# Tuning an antibody against Gll1643

Gll1643 is a bacterial protein, and the sequence used here may be just one domain of it. The site is a largely helical surface with an adjoining loop, and the binder is an antibody Fv, a pair of heavy and light variable domains.

Target: MKKKKSSILEAVHKTARGLYEAEAIDQLTMRKFDVLCLPPVPELAPEQIKSIRETARMSQAVFAATLNTSTSTIQKWEVGQKKPSGPALKLLHLVKDRGVEILA

Starting binder: VH: QVQLQQWGAGLLKPSETLSLTCAVYGGSLSGLYLSWIRQPPGKGLEWIGEIFDLVPTRYNPSLKSRVTMSVDTSKNQFSLKVSSVTAADTAVYFCARGKTAESGMDVWGKGTTVTVSS VL: QSVLTQPPSASGTPGQRVSISCSGSSSNIGINAVWWYQQLPGTAPKLLIFADDKRPSGVPDRFSGSKSGTSASLAISGLRSEDEADYYCAAFDFSLNAIVFGTGTKVTVL

The predicted pose of the binder on its target:
Amino acid sequence: MKKKKSSILEAVHKTARGLYEAEAIDQLTMRKFDVLCLPPVPELAPEQIKSIRETARMSQAVFAATLNTSTSTIQKWEVGQKKPSGPALKLLHLVKDRGVEILA
Amino acid sequence: QVQLQQWGAGLLKPSETLSLTCAVYGGSLSGLYLSWIRQPPGKGLEWIGEIFDLVPTRYNPSLKSRVTMSVDTSKNQFSLKVSSVTAADTAVYFCARGKTAESGMDVWGKGTTVTVSS
Amino acid sequence: QSVLTQPPSASGTPGQRVSISCSGSSSNIGINAVWWYQQLPGTAPKLLIFADDKRPSGVPDRFSGSKSGTSASLAISGLRSEDEADYYCAAFDFSLNAIVFGTGTKVTVL
Repeated sequence: MKKKKSSILEAVHKTARGLYEAEAIDQLTMRKFDVLCLPPVPELAPEQIKSIRETARMSQAVFAATLNTSTSTIQKWEVGQKKPSGPALKLLHLVKDRGVEILA
Repeated sequence: QVQLQQWGAGLLKPSETLSLTCAVYGGSLSGLYLSWIRQPPGKGLEWIGEIFDLVPTRYNPSLKSRVTMSVDTSKNQFSLKVSSVTAADTAVYFCARGKTAESGMDVWGKGTTVTVSS
Repeated sequence: QSVLTQPPSASGTPGQRVSISCSGSSSNIGINAVWWYQQLPGTAPKLLIFADDKRPSGVPDRFSGSKSGTSASLAISGLRSEDEADYYCAAFDFSLNAIVFGTGTKVTVL
């Protein structure tokens, strides 16, 4: 399930865009607003993590090796006993969106 | 218990497009491997490709340029098309279902004989 | 060259043990699960063994699978006339990004 950008951040981003287009703020300032308004990285449910691994056609052990983590960690993620951390969560999203080949 | 029923045109001329459909009874398509396999007369099994979780994910490299797979979720069906057929595409075609990467194809259709005339 | 190689035939008398080898590589059998399929004459294949050595419900325990390195083996003990069929090993090959089937073994019951 994908989290939506907050309505407040959407309004801020739209306002900043309008100010940039009117030349009231510069490009560097607009880039800061683009970054500030990025949506948070969504959580992945245990079944979604399993689906990413299955799509790659990997066992839990092979997937763990590919992600440079332990088989136990993958097992805990897939049953919901542990949640991926920030870097691991982002990596899982990259694999989901781009395919496991991106890790080569 | 899950069953697969398959159908499609069995006699084709060279250059035509082979089109086969497989309906899934007694289960969802979501989260599953859905595959097509063929067997030329008197020969072994040749895997054509697979869909995982409603998305075509892989095709046999030797057939990839001519093969398309798709899913119709409203009818609980998945399909195979093979374009530009020749006599080499004469075979019995099977659809099959698998649950996980390690489970294998545990449910198979009965097969559809396809003949491409010379 | 076939990716998974099997002997073309094997035979035995009723009650005997028959083994079928499947020779692969590090890109398939060496790292991935091995499957075995039975194909009775004129029928669709049937999953006989999955995950190297596990039997689906309804498969008799006289069928067993094993794996060592890049090779796998299917054994049929207590051979019966109804076991006369073609047998295929299979595995996912990560170099080809594809499932590959073995060349097939015809088992004859004498």

Every structure and outcome here comes from computational prediction, with no assay behind it. Numbering runs sequentially along each chain, not by an antibody scheme. Binder residues are marked heavy or light, and unmarked residues belong to the target.

At the start, target Arg57 forms a salt bridge with heavy Glu50 and lies against heavy Tyr33, heavy Arg58, heavy Ala101 and light Phe92. Nearby, heavy Tyr33 hydrogen-bonds to Glu54.

## 1. Heavy aspartate 53 to isoleucine, heavy threonine 100 to histidine

Heavy Asp53, in CDR-H2, grazes Ser51, and heavy Thr100, in CDR-H3, grazes Glu54 and Arg57. Where does this mutant land relative to the starting design?

Result: On par in the prediction, so the start remains the running best. Heavy Ile53 finds no lasting contact and heavy His100 only brushes Arg57, while a shifted pose brings heavy Val55 against Thr55. Probably neither old side chain contributes much here.

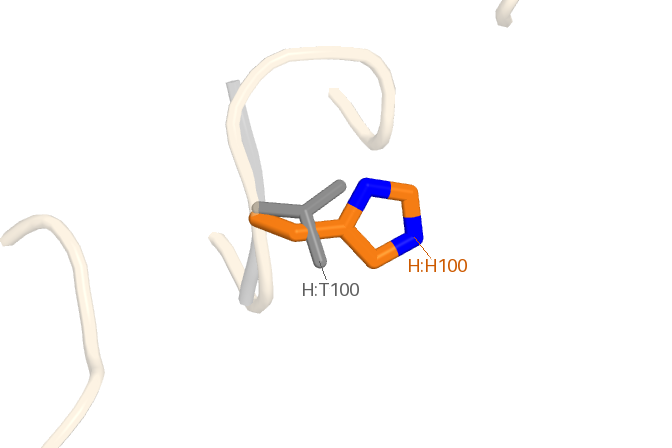
Heavy threonine 100 to histidine, with the old side chain gray and the new one orange; target residues, blue in other close-ups, are too distant to appear. Only one of the repeated predictions is pictured each time, with dashes for its possible hydrogen bonds; the description keeps to bonds found in a majority of the models.

## 2. Heavy phenylalanine 52 to leucine, light asparagine 32 to arginine

Heavy Phe52, in CDR-H2, rests on Glu54 and Thr55. Light Asn32, in CDR-L1, has no regular partner. Do these substitutions weaken the interaction?

Result: Yes, the predicted interaction weakens, and both are dropped. The mutant cannot be placed reliably on the target. Leucine may cover the helix less well than a flat ring, though the added arginine could also be responsible.

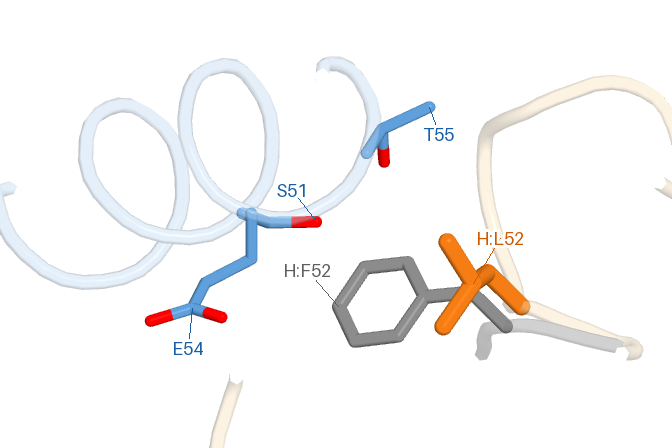
Heavy phenylalanine 52 to leucine, beside target Ser51, Glu54 and Thr55.

## 3. Heavy glutamate 50 to serine, heavy glutamate 102 to glutamine

Heavy Glu50, in CDR-H2, pairs with Arg57, and heavy Glu102, in CDR-H3, just reaches Ser59. How would these substitutions change engagement with the target?

Result: They weaken modelled engagement and are not kept. No dependable pose emerges. The lost salt bridge is the likelier cause, since serine is short and uncharged, but the two effects cannot be separated.

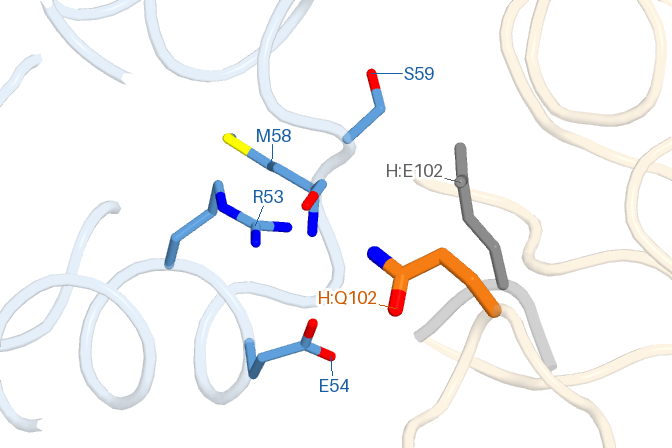
Heavy glutamate 102 to glutamine, near target Arg53, Glu54, Met58 and Ser59.

## 4. Heavy phenylalanine 52 to tyrosine, light phenylalanine 94 to leucine

Heavy Phe52 lies on Glu54 and Thr55, while light Phe94, in CDR-L3, has no consistent contact. Would you regret ordering this mutant, as far as binding goes?

Result: No, predicted binding improves, and it becomes the running best. Heavy Tyr52 stays on Glu54, and light Leu94 settles against Ala56 and Val100. Heavy Leu54 now meets Lys50 and makes a backbone hydrogen bond to Ser51, and heavy Val55 meets Thr55. Light Leu94 plausibly suits its small hydrophobic patch, although the credit belongs to the pair.

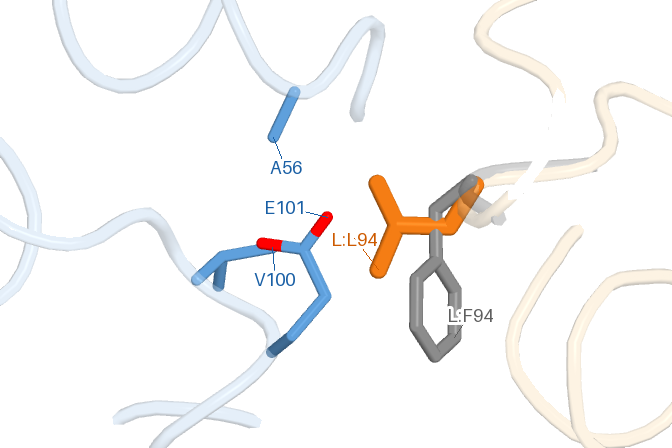
Light phenylalanine 94 to leucine, with target Ala56, Val100 and Glu101.

## 5. Heavy alanine 101 to proline, light isoleucine 31 to leucine

Heavy Ala101, in CDR-H3, hydrogen-bonds through its backbone to Arg57. Light Ile31, in CDR-L1, skims Val62. What is your best estimate: does this mutant strengthen, weaken or preserve binding?

Result: It strengthens binding, by this prediction, and both substitutions carry forward. Heavy Pro101 keeps the backbone bond and presses against Arg57, Met58 and Ser59, while heavy Glu102 gains a hydrogen bond to Ser59. Light Leu31 still only skims Val62. Proline may stiffen CDR-H3 in a shape that matches the target's loop, but it is not tested alone.

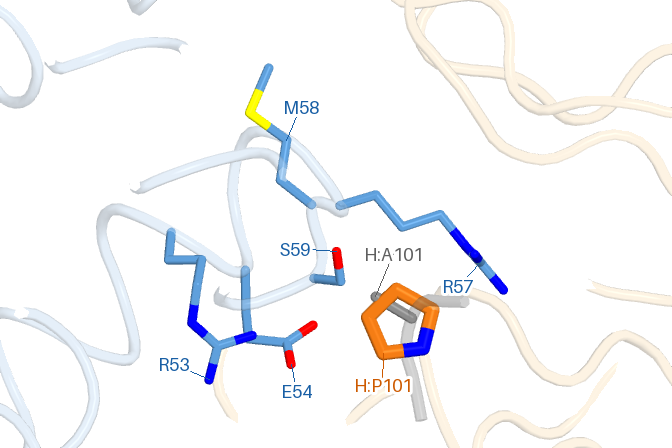
Heavy alanine 101 to proline, with target Arg57, Met58 and Ser59.

## 6. Heavy glutamate 50 to isoleucine, light leucine 94 to isoleucine

Heavy Glu50 lies against Arg57 in a salt bridge, and light Leu94 contacts Ala56, Val100 and Glu101. Where does this mutant land relative to the running best?

Result: Far below it in the prediction, and it is discarded. Its pose is uncertain. As in mutant 3, Arg57 loses its charge partner, which probably matters, and the different branching at light 94 may add to the cost.

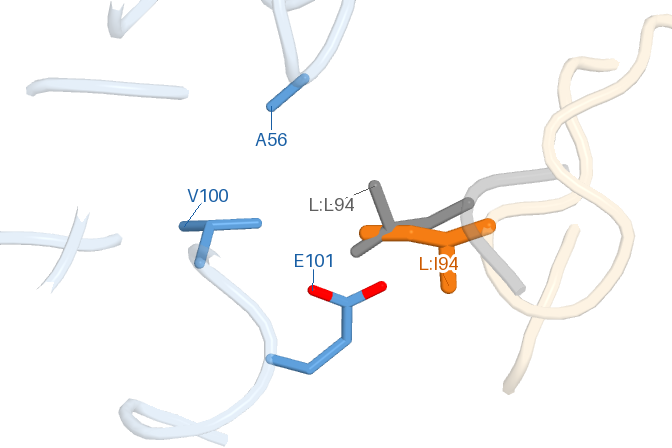
Light leucine 94 to isoleucine, beside target Ala56, Val100 and Glu101.

## 7. Heavy arginine 58 to valine, light phenylalanine 92 to methionine

Heavy Arg58, in CDR-H2, hydrogen-bonds to the backbone of Glu54 and Thr55 and sits against the similarly charged Arg57. Light Phe92, in CDR-L3, also touches Arg57. Does this pair weaken the interaction?

Result: Yes, the computed interaction weakens greatly, so the running best stands. No trustworthy pose is found. Valine's side chain cannot donate hydrogen bonds, and that loss may outweigh any relief from charge repulsion. The methionine's share is unknown.

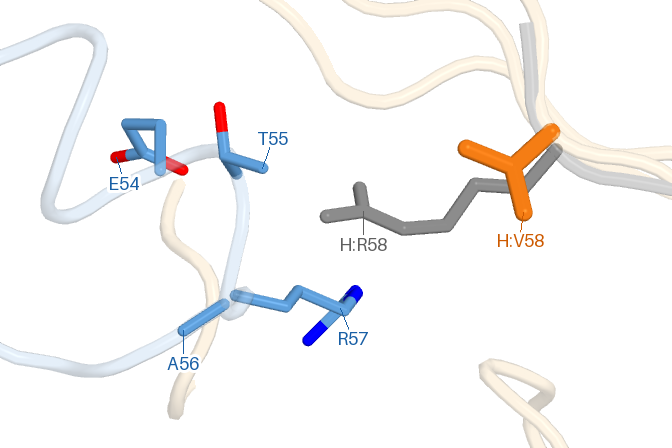
Heavy arginine 58 to valine, with target Glu54, Thr55, Ala56 and Arg57.

## 8. Heavy proline 101 to valine, light leucine 94 to phenylalanine

Heavy Pro101 lies along Arg57, Met58 and Ser59, and light Leu94 covers Ala56, Val100 and Glu101. How would these substitutions change engagement?

Result: They sharply weaken predicted engagement, and neither is kept. The mutant has no reliable placement. It removes one residue from each of the two earlier gains, so a looser CDR-H3, an ill-fitting ring at light 94, or both could be the cause.

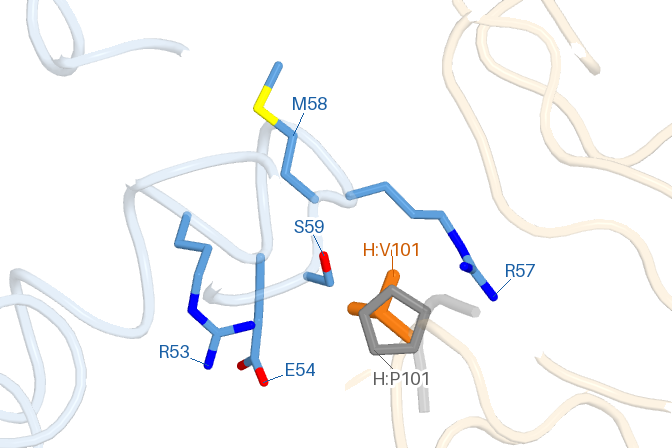
Heavy proline 101 to valine, near target Arg57, Met58 and Ser59.

## 9. Heavy threonine 100 to serine, heavy glutamate 102 to arginine

Heavy Thr100 brushes Arg57, and heavy Glu102 touches and hydrogen-bonds to Ser59. Is this a mutant you would regret ordering?

Result: Probably; predicted binding gets much worse, and it is set aside. The binder adopts a different pose, with heavy Ser100 hydrogen-bonded to target Glu101 and heavy Arg102 against Arg98. Reversing a charge near Arg57 may disfavor the earlier arrangement.

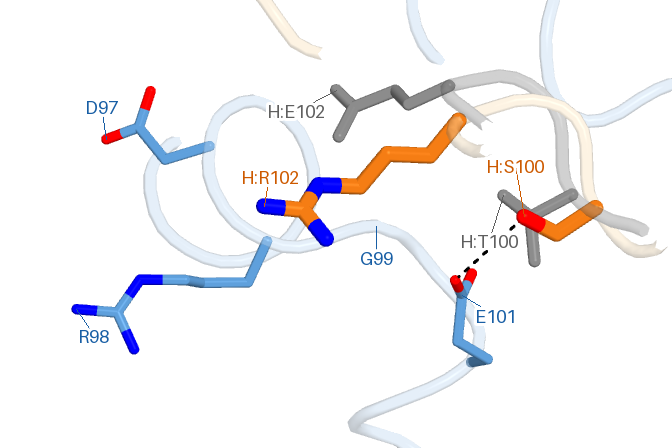
Heavy threonine 100 to serine and heavy glutamate 102 to arginine, with target Asp97, Arg98, Gly99 and Glu101.

## 10. Light isoleucine 99 to glutamate

Light Ile99, in CDR-L3, makes glancing contact with Arg57. Would you estimate that glutamate strengthens, weakens or preserves binding?

Result: It weakens binding severely, by this prediction, so isoleucine stays. No clear pose emerges, and the slight original contact does not explain so large a loss. Perhaps a partly buried charge is costly here, or it disturbs the loops around Arg57.

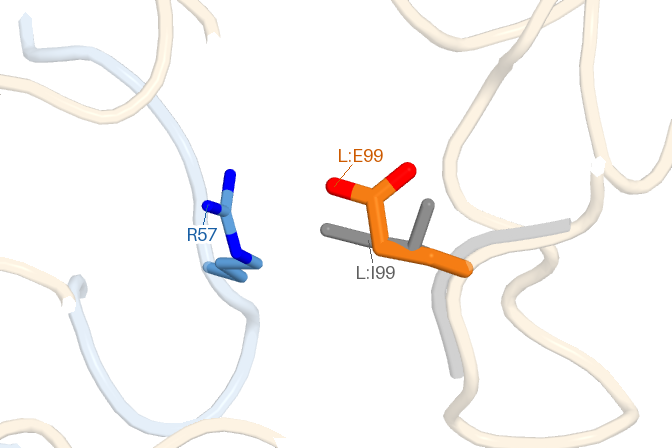
Light isoleucine 99 to glutamate, beside target Arg57.

## 11. Heavy tyrosine 52 to phenylalanine, heavy arginine 58 to leucine

Heavy Tyr52 rests on Glu54, and heavy Arg58 bonds to the backbone of Glu54 and Thr55 beside Arg57. Where does this mutant land relative to the running best?

Result: Far below it, as computed, and both are dropped. The pose is unresolved. Phenylalanine at heavy 52 supports a pose in the starting design, so suspicion falls mainly on losing the arginine's hydrogen bonds, as in mutant 7.

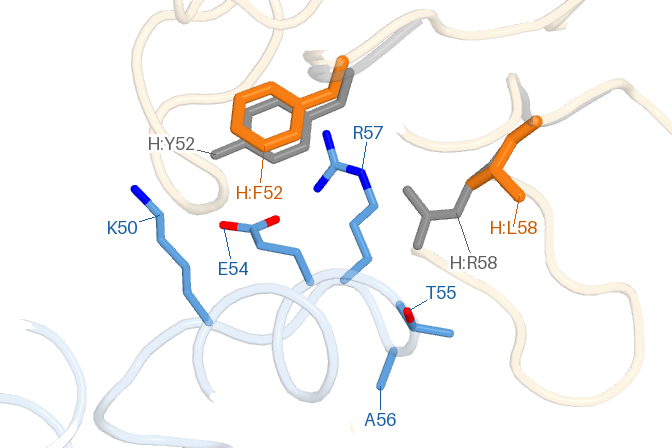
Heavy tyrosine 52 to phenylalanine and heavy arginine 58 to leucine, with target Glu54, Thr55 and Arg57.

## 12. Heavy tyrosine 33 to arginine, light leucine 94 to lysine

Heavy Tyr33, in CDR-H1, hydrogen-bonds to Glu54 and flanks Arg57. Light Leu94 sits on Ala56, Val100 and Glu101. Do these substitutions weaken the interaction?

Result: Yes, the modelled interaction is far weaker, and the running best is unchanged. The binder finds no convincing position. Although target glutamates lie nearby, one new positive charge would approach Arg57 and the other a hydrophobic patch, and either could be unfavorable.

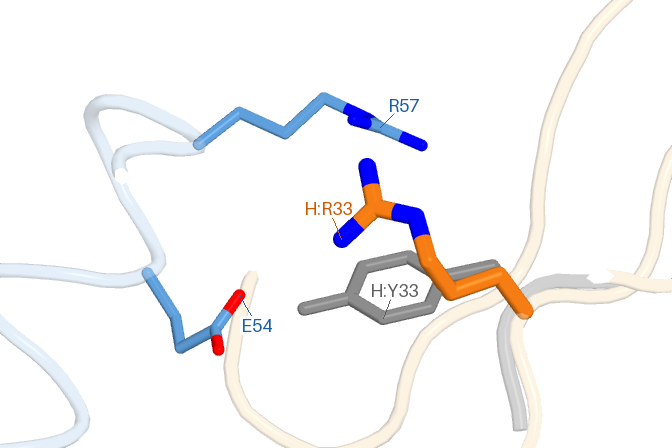
Heavy tyrosine 33 to arginine, with target Glu54 and Arg57.

## 13. Heavy tyrosine 52 to leucine, light phenylalanine 92 to leucine

Heavy Tyr52 leans on Glu54, and light Phe92 on Arg57. How would two leucines change engagement?

Result: They weaken predicted engagement and are not retained. In a shifted pose, heavy Leu52 touches Ser51, Glu54 and Thr55, and light Leu92 touches Ala56, Arg57 and Val100. Heavy Glu50 no longer nestles against Arg57, and the hydrogen bond from heavy Tyr33 moves to the backbone of Glu54. The contacts give no clear explanation, though mutant 2 also suggests that heavy 52 prefers a ring.

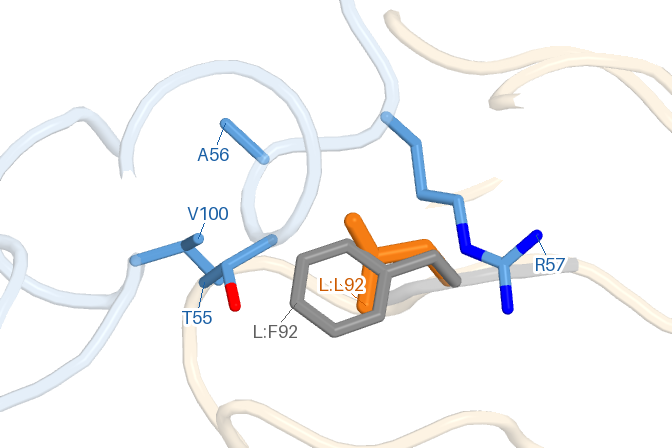
Light phenylalanine 92 to leucine, near target Thr55, Ala56, Arg57 and Val100.

## 14. Heavy proline 56 to asparagine, light phenylalanine 92 to serine

Heavy Pro56, in CDR-H2, has no stable contact, while light Phe92 lies against Arg57. Would you regret ordering this one?

Result: No, computed binding improves, giving a new running best. Heavy Asn56 hydrogen-bonds to Ser51 and touches Thr55, while light Ser92 only grazes Ala56. As the pose shifts, heavy Tyr52 bonds to Glu54 and meets Thr55, heavy Tyr33 switches to the Glu54 backbone, and heavy Leu54 releases Lys50 and Ser51. The new polar contacts along the helix may drive the gain, and the ring at light 92 appears dispensable in this setting.

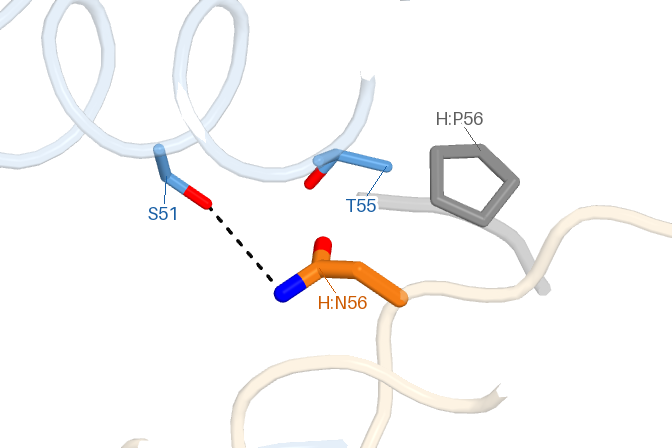
Heavy proline 56 to asparagine, with target Ser51 and Thr55.

## 15. Heavy glycine 31 to lysine

Heavy Gly31, in CDR-H1, makes no sustained contact with the target. What is your estimate: does lysine strengthen, weaken or preserve binding?

Result: It strengthens binding, by this prediction, and is kept. Heavy Lys31 forms a salt bridge with Glu47. As the only substitution it earns the credit, probably because its long, positive side chain reaches an acid that glycine cannot.

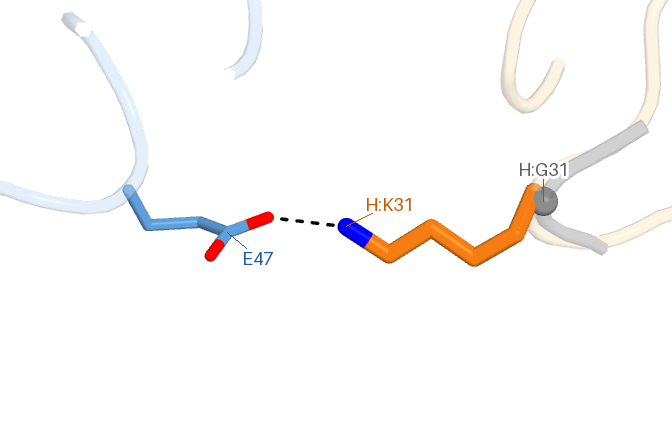
Heavy glycine 31 to lysine, with target Glu47.

## The overall best design

Mutant 15 is the overall best: VH: QVQLQQWGAGLLKPSETLSLTCAVYGGSLSKLYLSWIRQPPGKGLEWIGEIYDLVNTRYNPSLKSRVTMSVDTSKNQFSLKVSSVTAADTAVYFCARGKTPESGMDVWGKGTTVTVSS VL: QSVLTQPPSASGTPGQRVSISCSGSSSNIGLNAVWWYQQLPGTAPKLLIFADDKRPSGVPDRFSGSKSGTSASLAISGLRSEDEADYYCAASDLSLNAIVFGTGTKVTVL

It combines the substitutions of mutants 4, 5, 14 and 15. Its predicted binding is far better than the start's, and its interface is modelled with confidence.

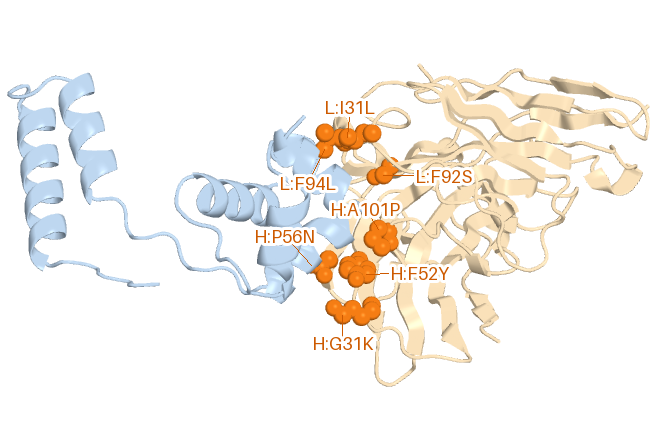
The whole final complex, with the target pale blue, the binder pale orange and the side chains that differ from the start as orange spheres.

## What this target wants

The predictions favor a pocket around target Arg57. An acid at heavy 50 pairs with its charge, heavy Thr100 offers a backbone hydrogen bond, and heavy Tyr33, heavy Pro101, light Trp35 and light Ile99 supply aromatic and hydrophobic walls.

Along the adjoining helix they favor polar partners: heavy Lys31 for Glu47, heavy Asn56 for Ser51, heavy Tyr52 for Glu54, and heavy Arg58 for the backbone of Thr55. On the light chain, leucines suit the less polar surfaces, with light Leu31 on Val62 and light Leu94 ending up on Thr66, Val100 and Ala104. Light Asn97 adds a hydrogen bond to Glu101.

The clearest thing to avoid is glutamate at light 99. With less certainty, because these substitutions come in pairs, the predictions also disfavor removing heavy Glu50 or heavy Arg58, putting leucine at heavy 52, replacing heavy Pro101 or light Leu94, and placing positive charge at heavy 33, heavy 102 or light 94.